The surface this nanobody covers on a carbohydrate binding domain-containing protein from Pseudomonas aeruginosa is a patch of β-strands rich in tyrosine and methionine, bordered by a loop of small and polar residues.

Target sequence: EICACLVGSEMCIRDRALEAYQRRYAGTGASTSLLGNLEAGRTYAFSADVRVGDGRGSQAMTYAYLYLESQGRPGEYLPLGYKVVENGRWASLRGQVQLPKGPIKRAELMILSGNQQESMFIDNVQLLQK

Starting nanobody: QVQLVESGGGSVQAGGSLRLSCAASGTTSSIIVDGWFRQAPGKEREGVAALFRKVQFAYYADSVKGRFTVSLDNAKNTVYLQMNSLKPEDTALYYCAAASPPFGDFLSEEFYQYWGQGTQVTVSA

Computed backbone of the complex, before any changes:
């Protein structure tokens, strides 16, 4: 069970899924630990709703990674998805990842924007075992 | 490790065009973002353009929007900066850069791990 909280929102994992319930301000992005909630070697489907800016700015790149440290392996950033979003508009960021085998020592979900001059908002985060 | 080698700098009259190239070698599959930066005499180095490789989405500084275009040739692992309608204010030493995660703002130099040595661009009036 993992929760990450920013002003006005939270993300929690239940059973084998990460769920965020409400729209939230995420500054330049968000990260949270998923240690204890992922099975090594498995494939997960990721999705989140993301928004950058208030409708007056330019398009932005949004992206998500899973930072993972496994026993016997150097830490690595595994891509979960990339999406160009129109300023001020909600869009779905989606992807998949297969985890390496071996015991997981650290797992951190990160959802970020390449335009950090604009505020980012994140909602409906899911990471579902396939 | 990634190595970056720039080429294509030179002198040109205002209104002219130049194309800079940045050839990458080494563990290039780790590169997610390419950046172009420039430093004019007496000024701080500033971000000019960046390219997110996966979908080839480009960012540009306001001062070059509409005149410069960044692109990637995946087969050659080479990133280009096409510079059109050049102005004397574009005179600078131009650097290519490359980044792996983690990231910040794509036009901020502190988030790039690999850098070329720079190539001079001089634009005469």
């Amino acid at each position: 069970e993992i929760c990450a909280c920013l002003v006005g929102s939270e993300m929690c994992i239940r059973d084998r899924a990460l769920e965020a319930y409400q729209r939230r301000y995420a500054g330049t992005g968000a990260s949270t630990s998923l240690l204890g909630n992922l099975e090594a070697g498995r494939t997960y489907a990721f999705s989140a709703d993301v928004r950058v800016g208030d409708g007056r700015g330019s398009q932005a790149m949004t992206y998500a990674y899973l930072y993972l440290e496994s026993q016997g392996r150097p830490g690595e950033y595994l891509p979960l998805g990339y999406k160009v979003v129109e300023n001020g508009r909600w869009a779905s960021l989606r992807g998949q990842v297969q985890l390496p085998k071996g015991p997981i020592k650290r797992a951190e979900l990160m959802i970020l924007s390449g335009n950090q001059q604009e505020s980012m908002f994140i909602d409906n985060v899911q990471l579902l075992q396939k | 490790q990634v190595q970056l080698v720039e080429s294509g700098g030179g002198s040109v009259q205002a209104g002219g065009s130049l194309r800079l190239s940045c050839a990458a070698s080494g563990t290039t599959s780790s590169i997610i973002v390419d950046g172009w930066f420039r430093q004019a005499p007496g000024k701080e180095r500033e971000g000019v353009a960046a390219l997110f490789r996966k979908v080839q989405f480009a960012y540009y500084a306001d001062s070059v929007k509409g005149r410069f275009t960044v692109s990637l040739d995946n087969a050659k692992n080479t990133v280009y900066l096409q510079m059109n309608s050049l102005k004397p204010e574009d005179t600078a030493l131009y650097y290519c850069a490359a980044a792996s995660p983690p990231f910040g703002d794509f036009l901020s130099e502190e988030f790039y791990q690999y850098w070329g040595q720079g190539t001079q661009v001089t634009v005469s009036a």

Residues are numbered sequentially along each chain, not by an antibody scheme. All structures and effects described here come from computational prediction, with none measured. Each step alters the incumbent, the best design so far, and its changes are kept only if they improve on it.

Step 1 is K54L, in CDR2, where the binder's lysine lies against the target's Tyr82. The variant is predicted to bind more weakly. It has no reliable pose, and since leucine can also pack on a ring, the contacts leave the loss unexplained.

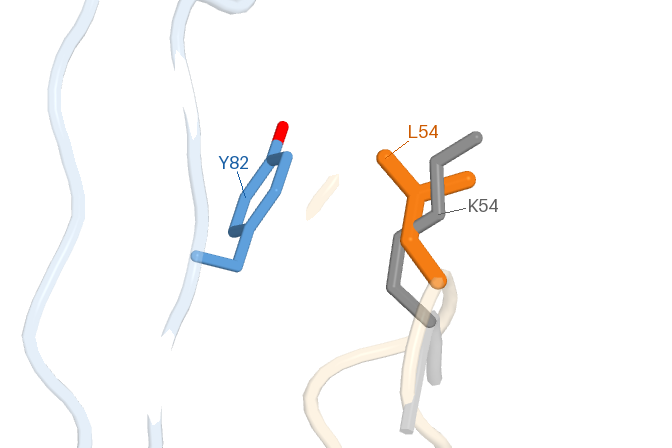
K54L beside target Tyr82, with the old side chain gray, the new one orange and target residues blue. Only one of the repeated predictions is pictured each time, with dashes for its possible hydrogen bonds; a bond that most other predictions lack is treated as absent in the text.

Step 2, F57I, replaces a CDR2 ring that rests on the target's Gln59, Ala60, Met61 and Val84. Predicted binding is much weaker, and the binder cannot be placed with confidence. A shorter, branched side chain probably cannot cover this patch as the flat ring does.

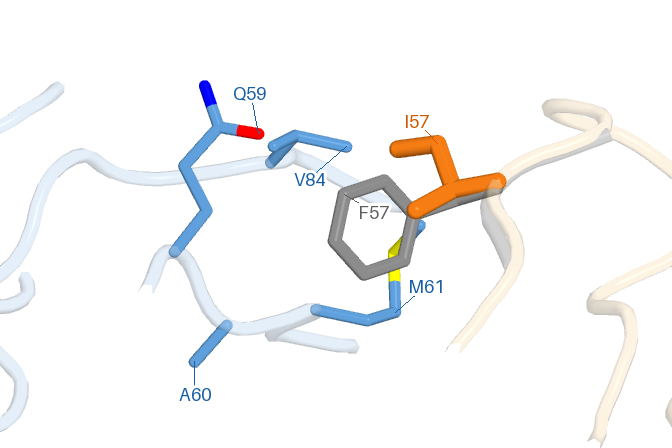
F57I, laid onto the incumbent's pose, with target Gln59, Ala60, Met61 and Val84.

Step 3 combines F52V/V55P/F57Y/P102S. Besides Phe57, this involves the binder's Phe52, on target Met61 and Tyr82; Val55, grazing Met61 and Val84; and Pro102 of CDR3, on Tyr77. The design is predicted to bind far more weakly, with no dependable pose. Lost nonpolar packing is plausible, but no single change can be blamed.

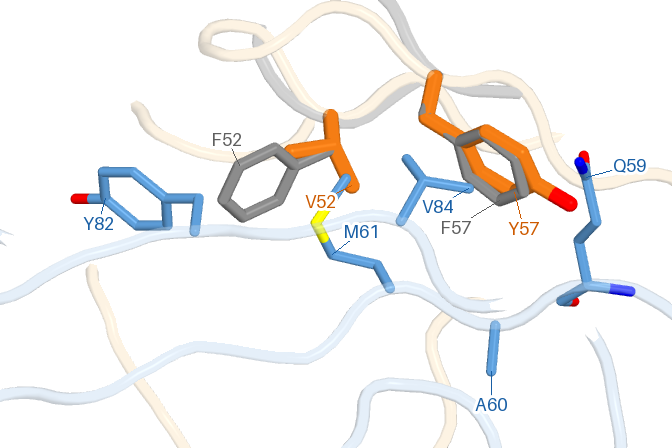
F57Y and F52V, laid onto the incumbent's pose, near target Met61, Tyr82 and Val84.

In step 4, I32P/Y59W, the CDR1 isoleucine only brushes target Tyr65, while the CDR2 tyrosine hydrogen-bonds to the backbone of target Met61 and packs against Met61, Gly114 and Asn115. Weaker binding is predicted, and the pose is uncertain. Tryptophan lacks the hydroxyl that likely makes that bond, though proline may also disturb CDR1.

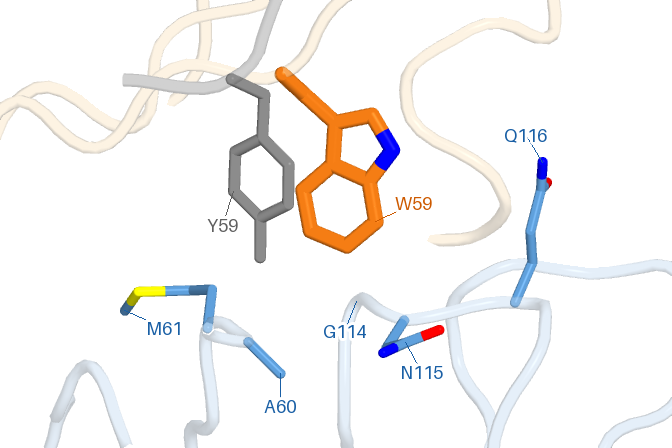
Y59W near target Met61, Gly114 and Asn115.

Step 5, F52W/F57M, changes both CDR2 phenylalanines that contact target Met61. The pair is expected to bind much more weakly and yields no trustworthy pose. Extra bulk at 52, the missing ring at 57, or both could be responsible.

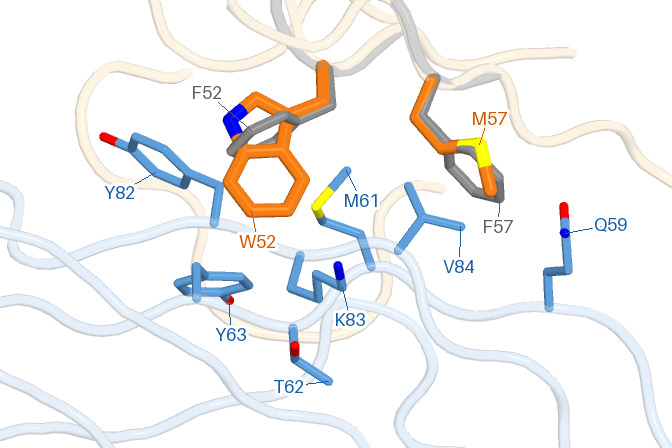
F52W and F57M, laid onto the incumbent's pose, around target Met61, Tyr82 and Val84.

Step 6 makes G104H in CDR3, where glycine makes only glancing contact with the target's Tyr63, Gly114 and Gln116. The model predicts weaker binding and settles on no clear pose. Histidine may be too large for this spot.

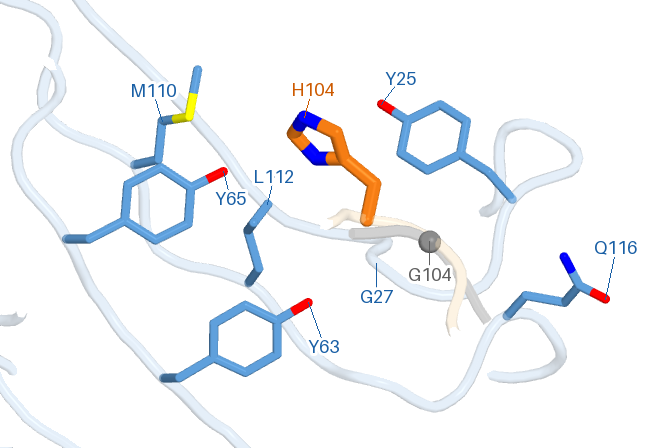
G104H near target Tyr63, Tyr65 and Gln116.

Step 7, F52M/F57M/F103D/F106L, extends from the CDR2 pair to two CDR3 rings: Phe103, on target Tyr63 and Tyr65, and Phe106, on Met61, Tyr63 and Gly114, with a backbone hydrogen bond to that glycine. Predicted binding weakens sharply, and no convincing pose emerges. Removing four rings probably sacrifices too much packing, though their shares cannot be separated.

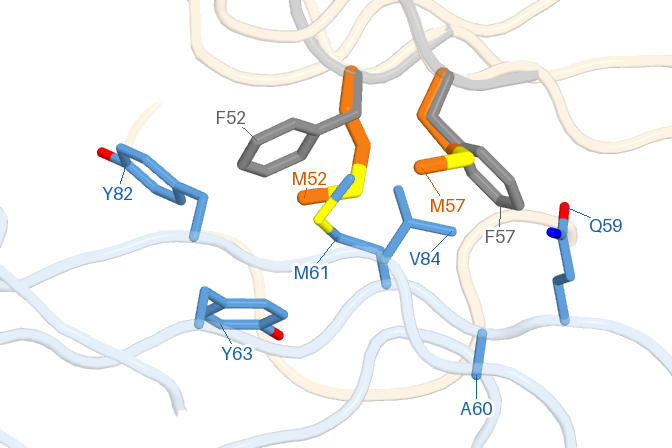
F57M and F52M, laid onto the incumbent's pose, near target Met61, Tyr82 and Val84.

Step 8 tests Y59I alone, at the tyrosine that bridges target Met61 and the Gly114–Asn115 loop. This variant is predicted to bind more weakly, without a secure pose. Isoleucine, like tryptophan, has no hydroxyl, which suggests that the hydrogen bond matters.

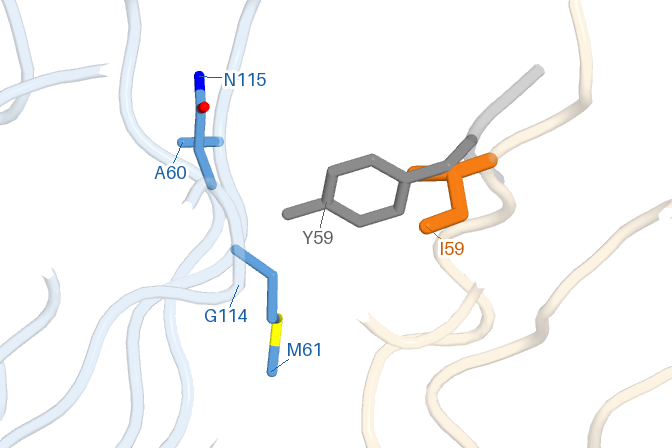
Y59I with target Ala60, Met61, Gly114 and Asn115.

Step 9 is I32A/K54Y/F57M/F106V. The first two original residues meet target Tyr65, lightly, and Tyr82; both phenylalanines touch Met61. Binding is computed to be far weaker, and the placement is unreliable. The two lost rings are likely causes, but neither is isolated here.

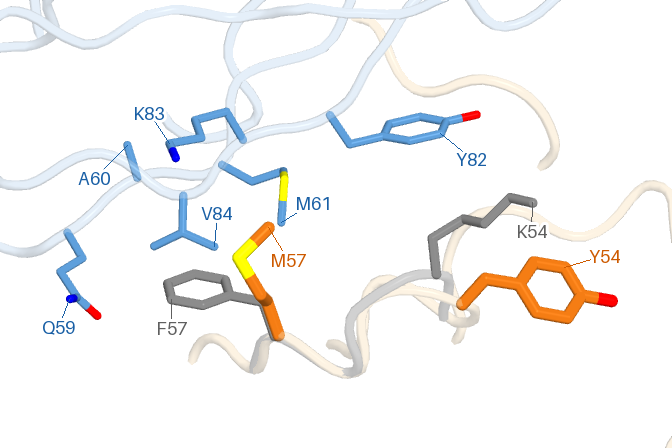
F57M and K54Y, laid onto the incumbent's pose, near target Met61, Tyr82 and Val84.

Step 10, F52L/K54R/D105F/F106Y, alters the binder's contacts with target Met61, Tyr63 and Tyr82, along with Asp105, which packs on target Gln116 and hydrogen-bonds to its backbone. The design is predicted to bind much more weakly and has no well-defined pose. Phenylalanine cannot supply aspartate's side-chain hydrogen bond, one of several possible costs.

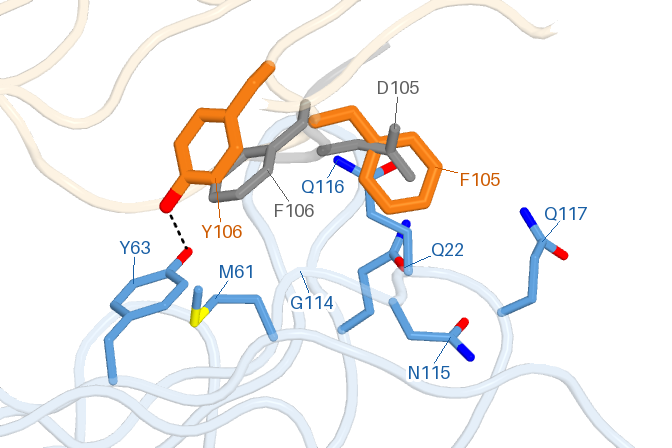
D105F and F106Y near target Met61, Tyr63, Gly114 and Gln116.

Step 11, F57S, puts a small polar residue in place of the ring over target Ala60, Met61 and Val84. A large drop in binding is predicted, again with no credible pose. Together with F57I, this suggests that the patch needs broad, flat coverage, which hydrophobicity alone does not provide.

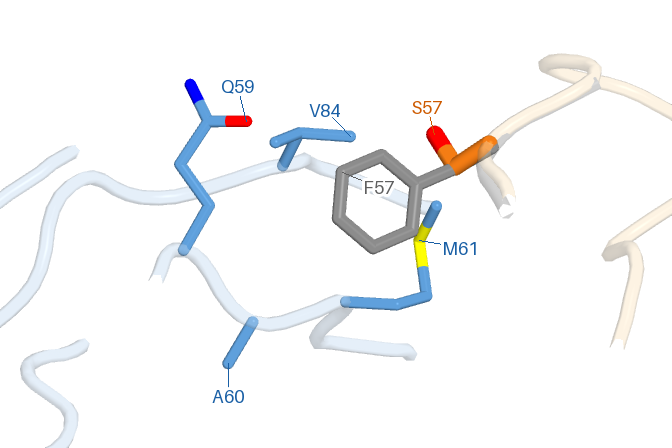
F57S, laid onto the incumbent's pose, with target Gln59, Ala60, Met61 and Val84.

Step 12, F103P/G104A, changes the CDR3 ring on target Tyr63 and Tyr65 and the glycine that skims Gln116. The variant is predicted to bind far more tightly and replaces the starting design as incumbent. The backbone of Pro103 hydrogen-bonds to target Tyr63, and Ala104 packs on Gln116. Elsewhere, the binder's Phe52 reaches Tyr63, Pro102 gains packing on Tyr65, and Tyr59 bonds to the backbone of Ser113. Both changes restrict backbone motion, so together they may hold CDR3 in a better-fitting shape; neither is tested alone.

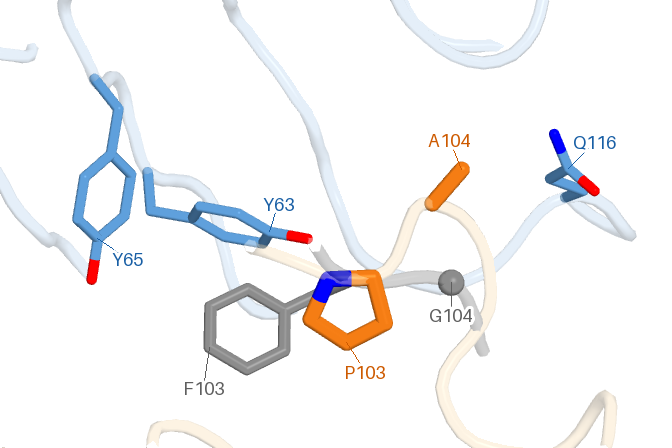
F103P and G104A with target Tyr63, Tyr65 and Gln116.

Step 13, V55A, trims a CDR2 valine that now packs on target Met61. Tighter binding is predicted, and the change is kept. Ala55 touches both Met61 and Tyr82, perhaps because the smaller side chain lets the loop sit closer.

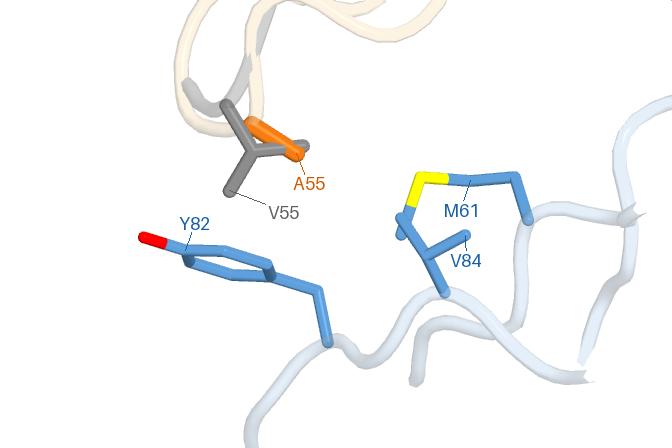
V55A with target Met61, Tyr82 and Val84.

Step 14 is K54L/S100V/P101R/F106W. In the incumbent, Lys54 lies on target Tyr82, Ser100 has no steady contact, Pro101 rests on Tyr77, and Phe106 covers Met61, Tyr63 and Gly114. The design is predicted to bind more tightly, so all four changes carry forward.

Trp106 preserves the old contacts and adds a hydrogen bond to target Tyr63, presumably through its indole NH. Leu54 packs on Pro79 and Tyr82, and its backbone bonds to Tyr82. Arg101 stays on Tyr77, which Val100 just grazes. Ala104 gains a backbone bond with Asn115, while the binder's Ala55, Phe57 and Tyr59 lose packing on Met61, Gln59 and Ala60, respectively. Credit cannot be divided: K54L alone was unfavorable in step 1, so it either suits the new context or is outweighed by its partners.

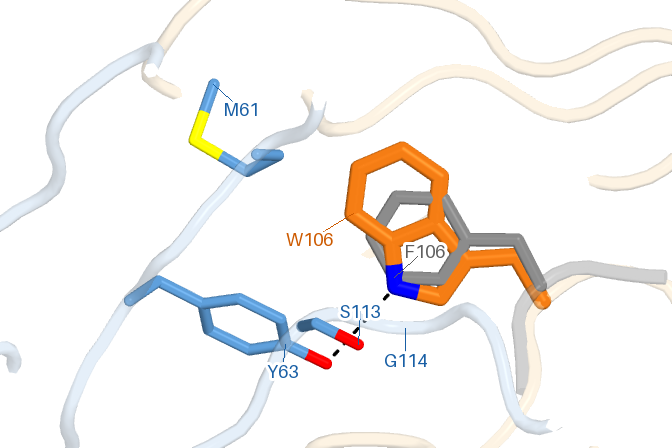
F106W with target Met61, Tyr63, Ser113 and Gly114.

Step 15, W106R, exchanges the indole that packs on target Met61, Tyr63 and Gly114 for a charged side chain. The variant is predicted to bind far more weakly and is set aside. Arg106 keeps the backbone bond to Gly114 and adds hydrogen bonds to Gly114 and Asn115, but leaves Met61 and Tyr63. The binder's Phe57 also loses Ala60, and Tyr59 loses Ser113 and Asn115, although Ala55 regains Met61 and Pro102 meets Tyr63. The new polar bonds apparently cannot replace aromatic packing.

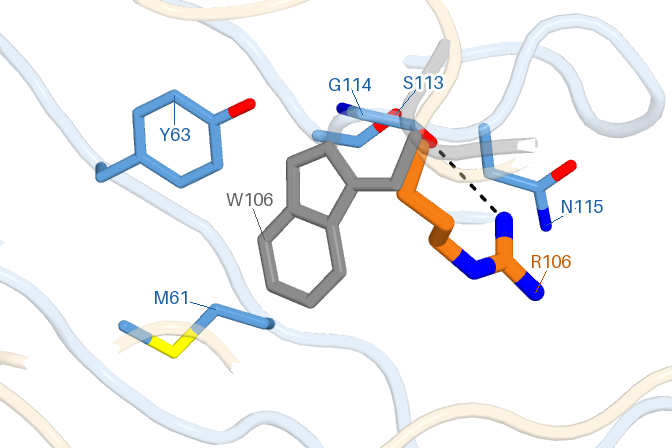
W106R with target Met61, Tyr63, Gly114 and Asn115.

The best design overall comes from step 14 and carries K54L/V55A/S100V/P101R/F103P/G104A/F106W. It has a confidently modelled interface and is predicted to bind far more tightly than the starting nanobody.

Final nanobody: QVQLVESGGGSVQAGGSLRLSCAASGTTSSIIVDGWFRQAPGKEREGVAALFRLAQFAYYADSVKGRFTVSLDNAKNTVYLQMNSLKPEDTALYYCAAAVRPPADWLSEEFYQYWGQGTQVTVSA

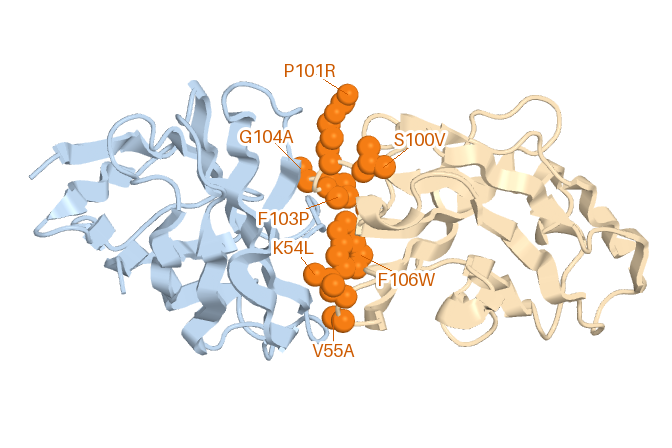
The final complex, with the target pale blue, the binder pale orange and side chains that differ from the start as orange spheres.

For this target, the predictions favor aromatic rings gathered around its Met61 and Tyr63: phenylalanine at binder position 57, tryptophan or phenylalanine at 106, and probably phenylalanine at 52, which is only varied in combination. They favor tyrosine at 59, bonded to the backbone of target Met61 and Ser113, and alanine at 55, beside Tyr82. In CDR3, the preferred Pro102–Pro103–Ala104 segment runs along the target's Tyr63, Tyr65 and Tyr77 to Asn115, with binder Asp105 bonded to Gln116. The predictions argue against aliphatic or small polar residues at 57, losing the hydroxyl-bearing ring at 59, a side chain as large as histidine at 104, and trading the ring at 106 for a charge, even one that adds hydrogen bonds.